# Designing a minibinder against CinA

An exposed β-strand edge poses a particular chemical problem. Its backbone can hydrogen-bond to almost any suitably aligned strand, so a binder's side chains must supply the specificity, covering nonpolar patches while finding partners for the polar groups they displace from water. The site considered here, on the competence/damage-inducible domain protein CinA from Oxalobacter, combined such an edge with neighbouring helices and loops. All structures and changes in binding described below were computed predictions, not experimental observations.

Target sequence: MTPYELAQRIGFLLSQKKLKLAIVESCTGGSLAKLVTDVPGASEWFDCGFITYSNESKIRSVNVPEELIAQNGAVSQKVALAMAKGGLDVTNADIVISTTGIAGPDGGSLEKPVGTVCFGFATKESYFSTDKQLFDGDRSKIREKSVIYSLECLCNYLETGHF

Starting minibinder, 87 residues: MKTIIIEIDGIEFEVDIEPLKPENPNYTGVSVQIRYKDKNGERYDIRQQFYRDKDGKYYTYDGDQYKEIEEGSPDLQIAKRVFEEVE

In the starting model, the binder's fourth strand paired with the target's strand from Ser126 to Thr130. Each trial made one or more swaps in the template, meaning the best binder up to that point, and was compared with it.

## The strand pair and its surroundings

Trial 1 combined Glu23Ala + Ser31Glu + Thr60Val, in a loop, the third strand and the fifth strand respectively. None of the original residues had a consistent partner on the target. The modelled interface improved greatly, and this design became the template. The binder settled into a different position, with Ala23 against the target's Leu110 and bonded to Glu111 through its backbone. Glu31 formed a salt bridge with Lys132, while Val60 grazed Gln71 and Asn72. Removing an acid near the target's Glu111 plausibly helped, although this trial could not divide the credit.

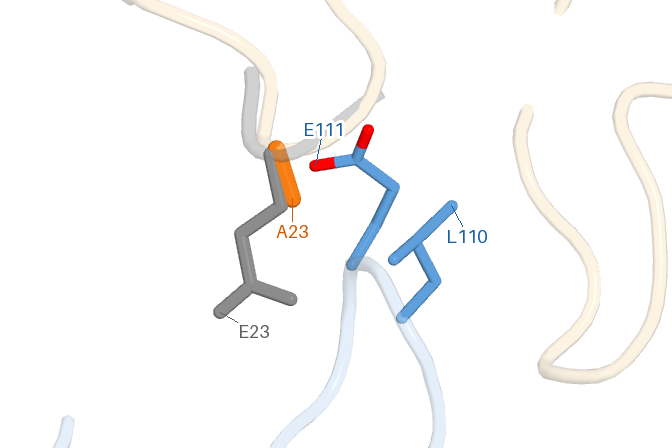
Glu23Ala beside the target's Leu110 and Glu111, with the old binder overlaid on the new pose, the old side chain in gray, the new one in orange and target residues in blue. Here and below, any dashes link polar atoms that lie close in one sampled model; the text follows the consensus of the predictions, so the two can differ.

Trial 2, Arg43Ala, shortened a fourth-strand residue that lay against the target's Tyr127 and paired its backbone with Ser126 and Phe128. The predicted effect was negative. Alanine preserved the backbone bonds but no longer reached Tyr127, suggesting that the long arginine side chain had usefully covered the ring.

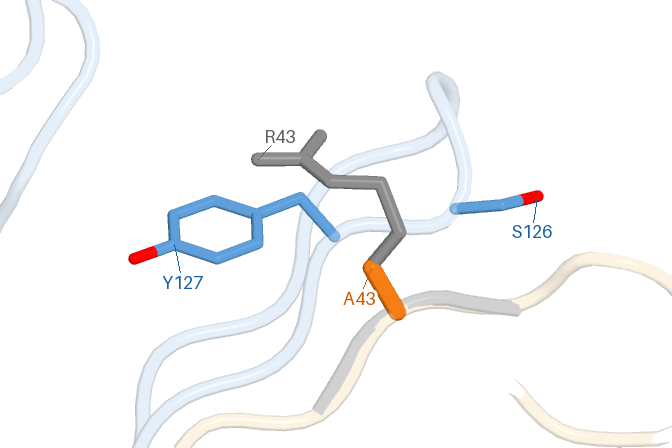
Arg43Ala with the target's Ser126 and Tyr127.

In trial 3, Gln33Arg replaced a third-strand residue that only brushed the target's Thr130. The modelled interface deteriorated sharply. Arginine hydrogen-bonded to the backbone of the target's Phe163, but the binder moved, and its Ala23 and Asn24 lost their bonds to Glu111. The new contact apparently came at the cost of a more valuable arrangement.

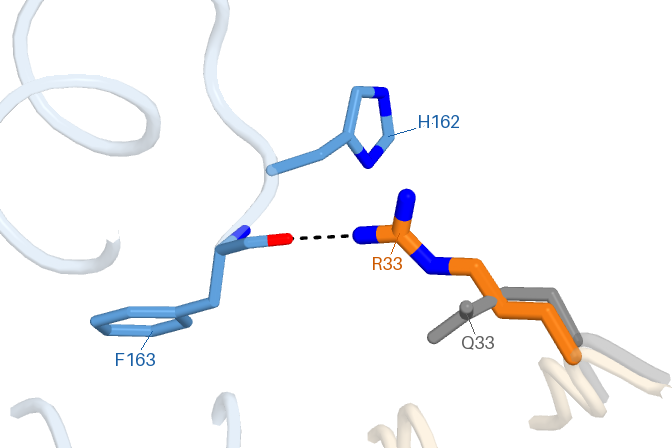
Gln33Arg near the target's His162 and Phe163, with the old binder overlaid on the new pose.

Trial 4 tested Asp62Asn in a binder loop that rested against the target's Asn72. The swap was predicted to be advantageous and was carried into the template. Asn62 kept that contact and added a hydrogen bond to the backbone of the target's Ala70, while the binder's Lys67 lost its own bond there. Unlike aspartate, asparagine can donate a hydrogen bond, which probably suited a backbone carbonyl at this helix end.

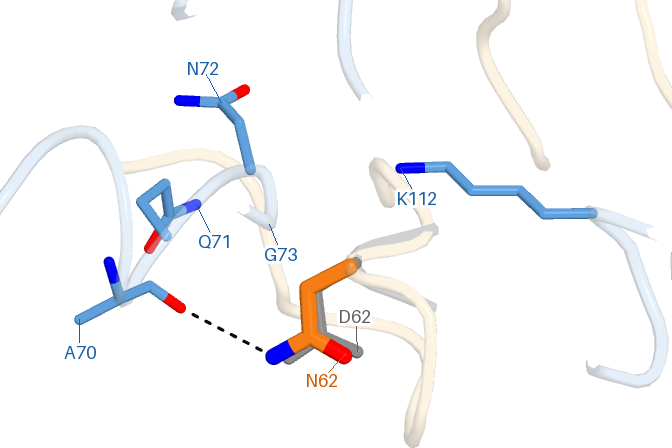
Asp62Asn with the target's Ala70, Gln71, Asn72, Gly73 and Lys112.

Trial 5, Asp45His, addressed the middle of the paired strand. The aspartate touched the target's Tyr127 and Ser129 and made backbone bonds to Phe128, Ser129 and Thr130. A strongly negative effect was predicted. Histidine retained the pairing with Phe128 and Thr130, but lost the Tyr127 contact and the bond to Ser129. Farther away, the binder's Asn62 released Ala70. The bulkier ring may have disturbed how the strands sat together.

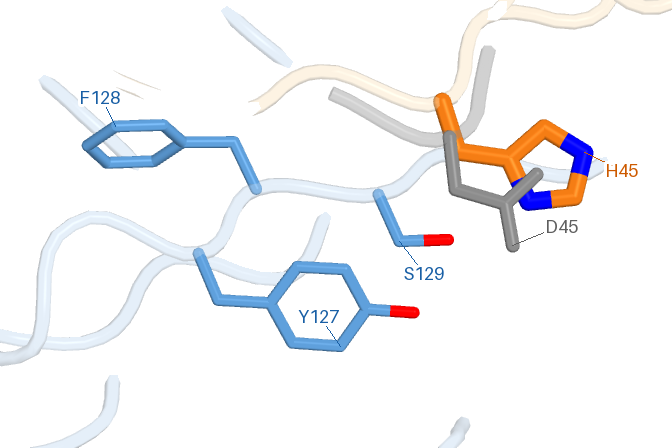
Asp45His with the target's Tyr127, Phe128 and Ser129.

## The Gln71 helix end and the Glu111 loop

Trial 6, Val60Thr, restored the starting residue where valine now leaned on the target's Gln71. The modelled interface deteriorated. Threonine left Gln71 and made only a glancing contact with Asn72. Because the two side chains have similar shapes, valine's nonpolar methyl seemed to suit this spot better than a hydroxyl.

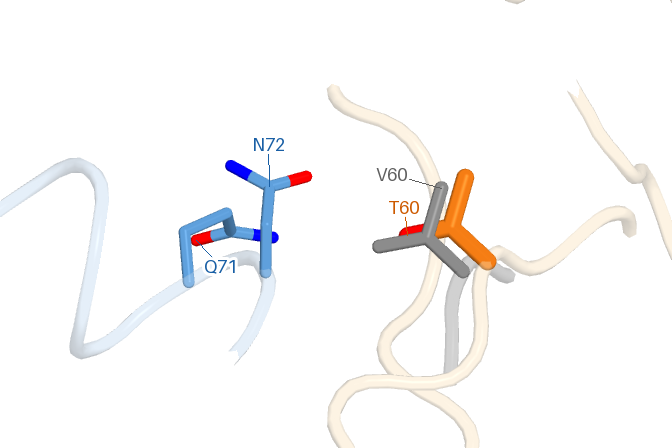
Val60Thr with the target's Gln71 and Asn72.

Trial 7 made the swap Tyr61Leu in the fifth strand. The tyrosine nestled against the target's Ser109, Glu111 and Lys112, bonding to the Leu110 backbone and, through its own backbone, to Lys112. This was predicted to be highly damaging. Leucine found no lasting partner, the binder shifted, and its Ala23 came away from the same target loop. A shorter side chain without a ring or hydroxyl probably could not hold that loop.

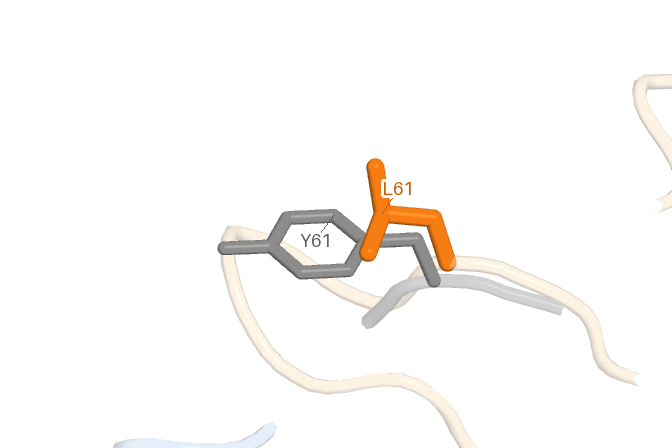
Tyr61Leu, with the old binder overlaid on the new pose and no target residue near enough to draw.

Ala23Asp, in trial 8, altered the loop residue that touched the target's Leu110 and bonded through its backbone to Glu111. The predicted effect was large and negative. Both contacts survived, but the new carboxylate sat close to that of Glu111. Repulsion was the likely cause, consistent with the gain when Glu23 was removed in trial 1.

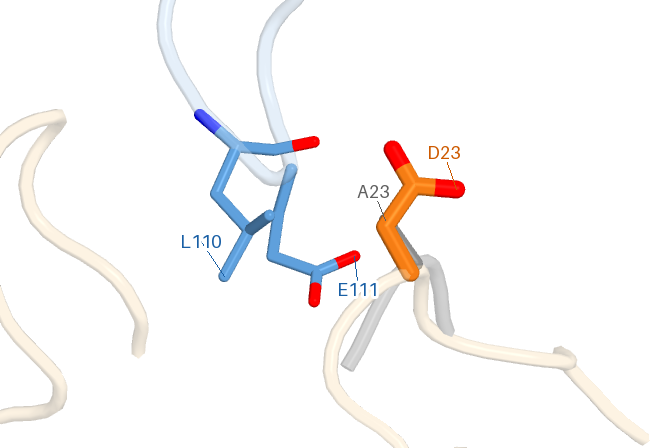
Ala23Asp with the target's Leu110 and Glu111.

Trial 9 joined Ala23Glu + Tyr61Arg + Asn62Asp. Ala23 and Tyr61 had both engaged the target's Glu111 loop, while Asn62 had met Ala70 and Asn72. The modelled interface deteriorated severely. In the repositioned binder, Glu23 had no stable contact, Arg61 skimmed the target's Lys132, and Asp62 just reached Glu111 and Lys112. New backbone bonds from the binder's Gly63 and Asp64 apparently did not compensate. Each position had been sensitive on its own, so no single swap could be blamed.

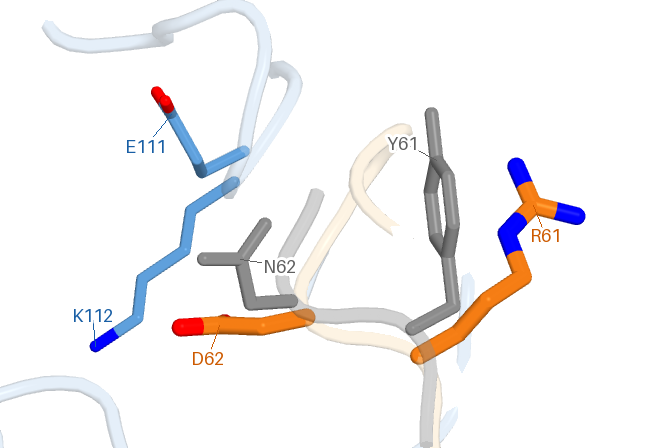
Tyr61Arg + Asn62Asp near the target's Glu111 and Lys112, with the old binder overlaid on the new pose.

Trial 10, Asn62Gln, lengthened the amide that bonded to the target's Ala70 backbone and touched Asn72. It was predicted to be damaging. Glutamine contacted Gln71 and hydrogen-bonded to Asn72, but missed Ala70, and the binder's Val60 slipped off Gln71. Reach therefore seemed to matter as well as the amide group.

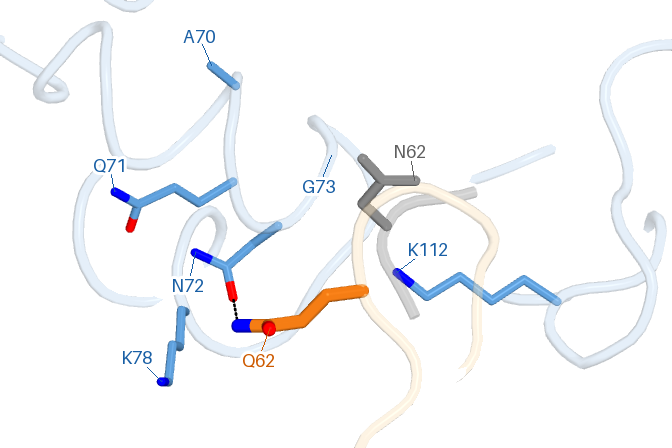
Asn62Gln among the target's Ala70, Gln71, Asn72, Gly73, Lys78 and Lys112.

## The Phe128 patch and the flanking contacts

Trial 11 comprised Glu42Ala + Tyr44Lys + Tyr61Phe. Glu42 had formed a salt bridge with the target's Lys85 and touched Ser126 and Phe128. Tyr44 had covered Leu81 and Phe128 and bonded to Lys85, while Tyr61 had held the Glu111 loop. The predicted effect was strongly negative, and the binder could no longer be placed reliably. Removing an acid and adding a lysine near the target's Lys85 may have hurt, as may losing the Tyr61 hydroxyl, but these possibilities were not separated.

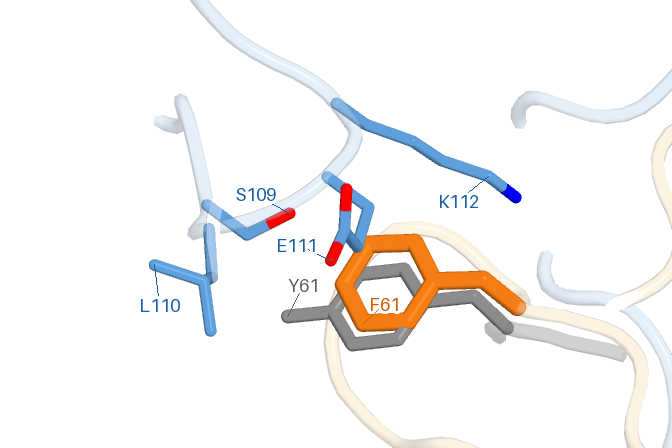
Tyr61Phe with the target's Ser109, Leu110, Glu111 and Lys112, the variant overlaid on the earlier design's pose.

In trial 12, Asn62Phe put an aromatic ring in place of the amide beside the target's Ala70 and Asn72. The swap was predicted to be very damaging. The resulting placement was too uncertain for contacts to be read. Phenylalanine cannot replace the side-chain hydrogen bond and may have been too bulky here.

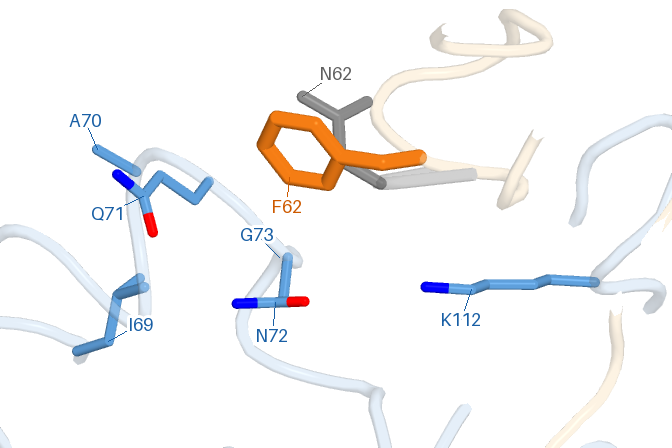
Asn62Phe near the target's Ile69, Ala70, Gln71, Asn72, Gly73 and Lys112.

Trial 13 brought together Pro22Ser + Asp45His + Tyr66Ser. Pro22 had lightly touched the target's Glu111, Tyr66 in the sixth strand had lain against it and hydrogen-bonded to it, and Asp45 had paired with the target strand. The modelled interface deteriorated. The binder moved and His45 kept the backbone bonds, but Ser22 lost contact, Ser66 scarcely reached Glu111, and Ala23 left the target loop. The setback was smaller than with Asp45His alone, perhaps because the new position accommodated histidine better.

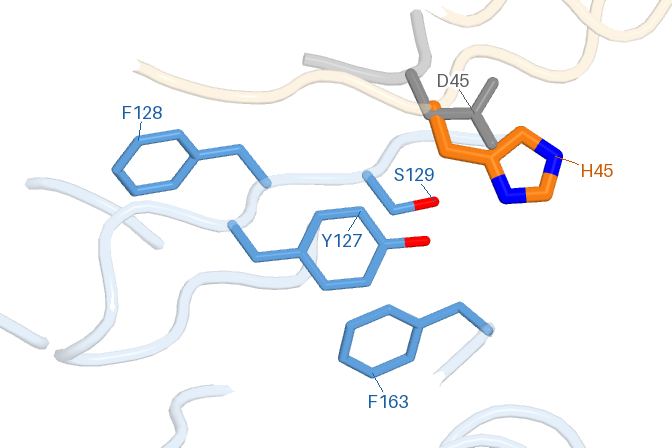
Asp45His with the target's Tyr127, Phe128, Ser129 and Phe163.

## The fourth strand, from Lys85 to Gln77 and Lys132

Trial 14 applied Tyr44Trp + Arg47Glu + Tyr51Phe along the fourth strand. Tyr44 had touched the target's Leu81, Lys85 and Phe128, and Tyr51 had met Glu111. Arg47 had formed a salt bridge with Asp131 and backbone bonds to Gln77 and Thr130. A large negative effect was predicted. Both new rings stayed in contact, although Trp44 lacked the hydrogen bond to Lys85. Glu47 bonded to Gln77 but brought a negative charge close to Asp131, a plausible though unisolated cause.

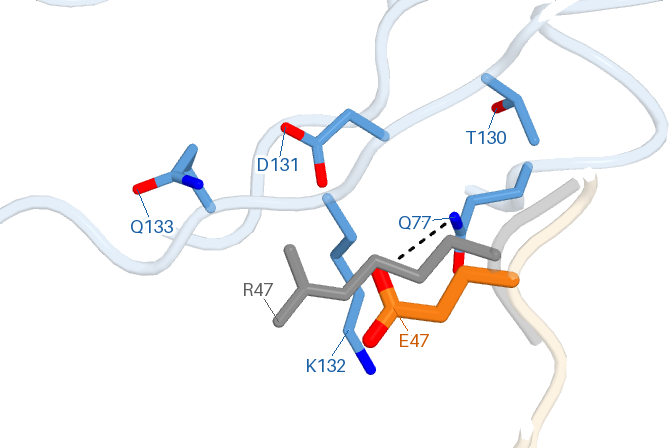
Arg47Glu with the target's Gln77, Thr130, Asp131, Lys132 and Gln133.

Tyr44Phe + Tyr51Phe + Asn62Asp followed in trial 15. The tyrosines had faced the target's Leu81, Lys85 and Phe128 patch and its Glu111 respectively, and Asn62 had bonded to Ala70. The modelled interface deteriorated greatly, leaving no trustworthy binding arrangement. Reversing the trial 4 swap probably contributed, and the cost of removing either hydroxyl remained unknown.

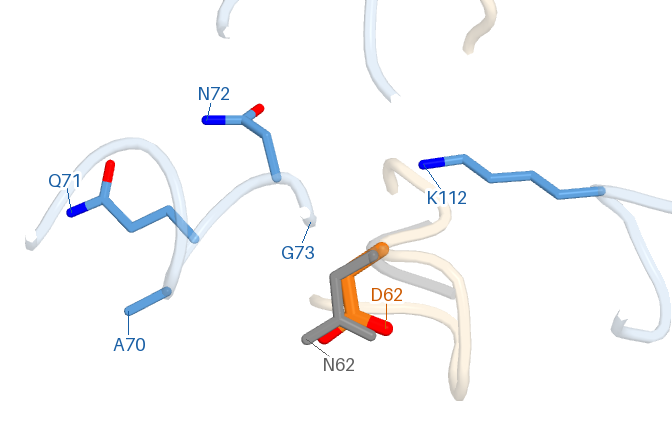
Asn62Asp with the target's Ala70, Gln71, Asn72, Gly73 and Lys112.

Trial 16 tested Arg47Gln, replacing the salt-bridge partner of the target's Asp131 at a position whose backbone bonded to Gln77 and Thr130. The predicted effect was positive, and the swap entered the template. Gln47 kept those backbone bonds and hydrogen-bonded to Gln77, Asp131 and the Lys132 backbone. A neutral amide, able both to donate and to accept, apparently matched this mixed polar surface better than a charge did.

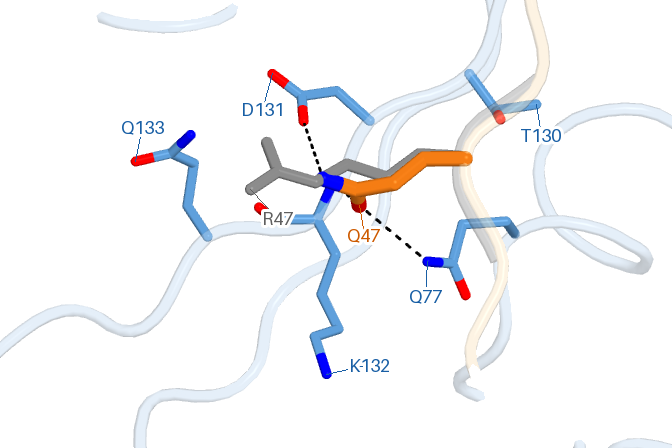
Arg47Gln with the target's Gln77, Thr130, Asp131, Lys132 and Gln133.

In trial 17, Gln49Asp changed a residue that hydrogen-bonded to the target's Gln77 and rested against Lys132. The swap was predicted to be tolerated, with no clear gain, and was not kept. Aspartate gave up Gln77 for a salt bridge with Lys132, seemingly an even exchange.

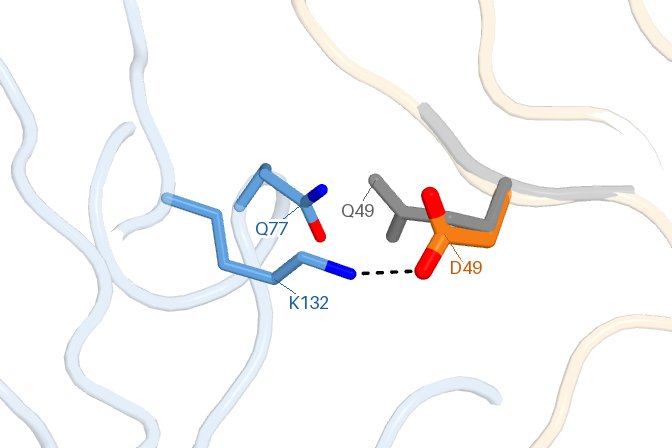
Gln49Asp with the target's Gln77 and Lys132.

Trial 18, Gln48Glu, added a charge to a residue at the fringe of the target's Gln77 and Lys78. The modelled interface was essentially unchanged, and the template kept glutamine. Glutamate remained just as peripheral and formed no salt bridge with Lys78, which probably explained the small effect.

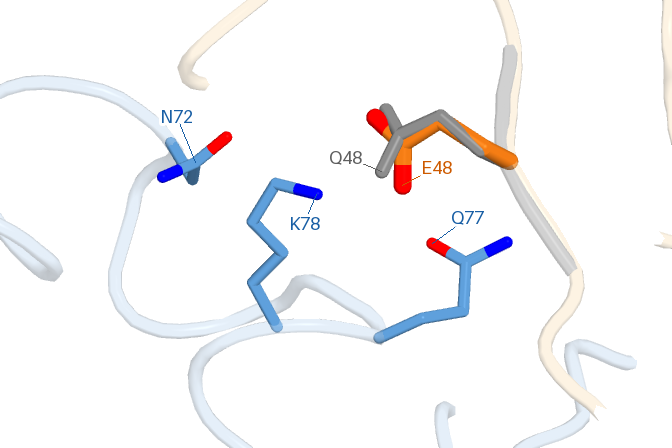
Gln48Glu near the target's Asn72, Gln77 and Lys78.

## The interface as a whole

The best design came from trial 16 and carried Glu23Ala + Ser31Glu + Arg47Gln + Thr60Val + Asp62Asn. Its interface was modelled with confidence and was predicted to be greatly improved over the start. The Glu31 salt bridge from trial 1 was not among its final contacts, so the value of that swap remained uncertain.

Final sequence: MKTIIIEIDGIEFEVDIEPLKPANPNYTGVEVQIRYKDKNGERYDIQQQFYRDKDGKYYVYNGDQYKEIEEGSPDLQIAKRVFEEVE

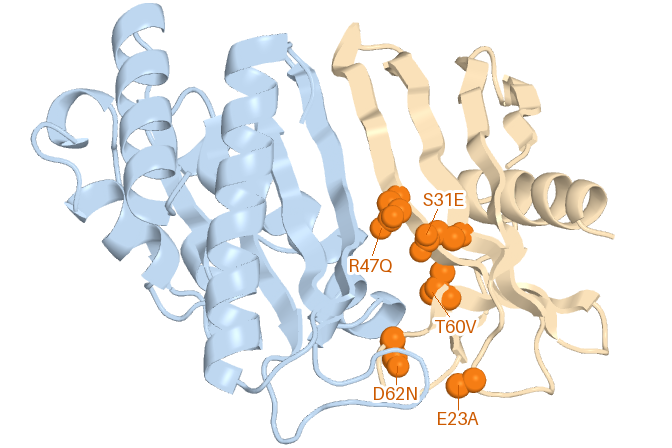
The whole final complex, with the target in pale blue, the binder in pale orange and side chains that differ from the start as orange spheres.

The predictions favored a binder strand paired with the target's Ser126 to Thr130 and supported on both sides. Along that strand, they preferred the long Arg43 over alanine against the target's Tyr127, Asp45 over histidine, and a neutral amide at position 47 between the target's Gln77, Asp131 and Lys132. The binder's Glu42 and Tyr44 complemented the target's Lys85 and Phe128 patch, although neither was tested alone. Positions 48 and 49 accepted an acid without benefit.

At the target's Glu111 loop, the models favored a small uncharged residue at binder position 23 and tyrosine at 61. At the Ala70 to Asn72 helix end, they favored nonpolar valine at 60 and the short donor side chain of asparagine at 62. The features to avoid were acids close to the target's Glu111 and probably Asp131, a longer, bulkier or acidic residue at binder position 62, and swaps such as Gln33Arg that gained an outlying contact while drawing the binder away from the Glu111 loop.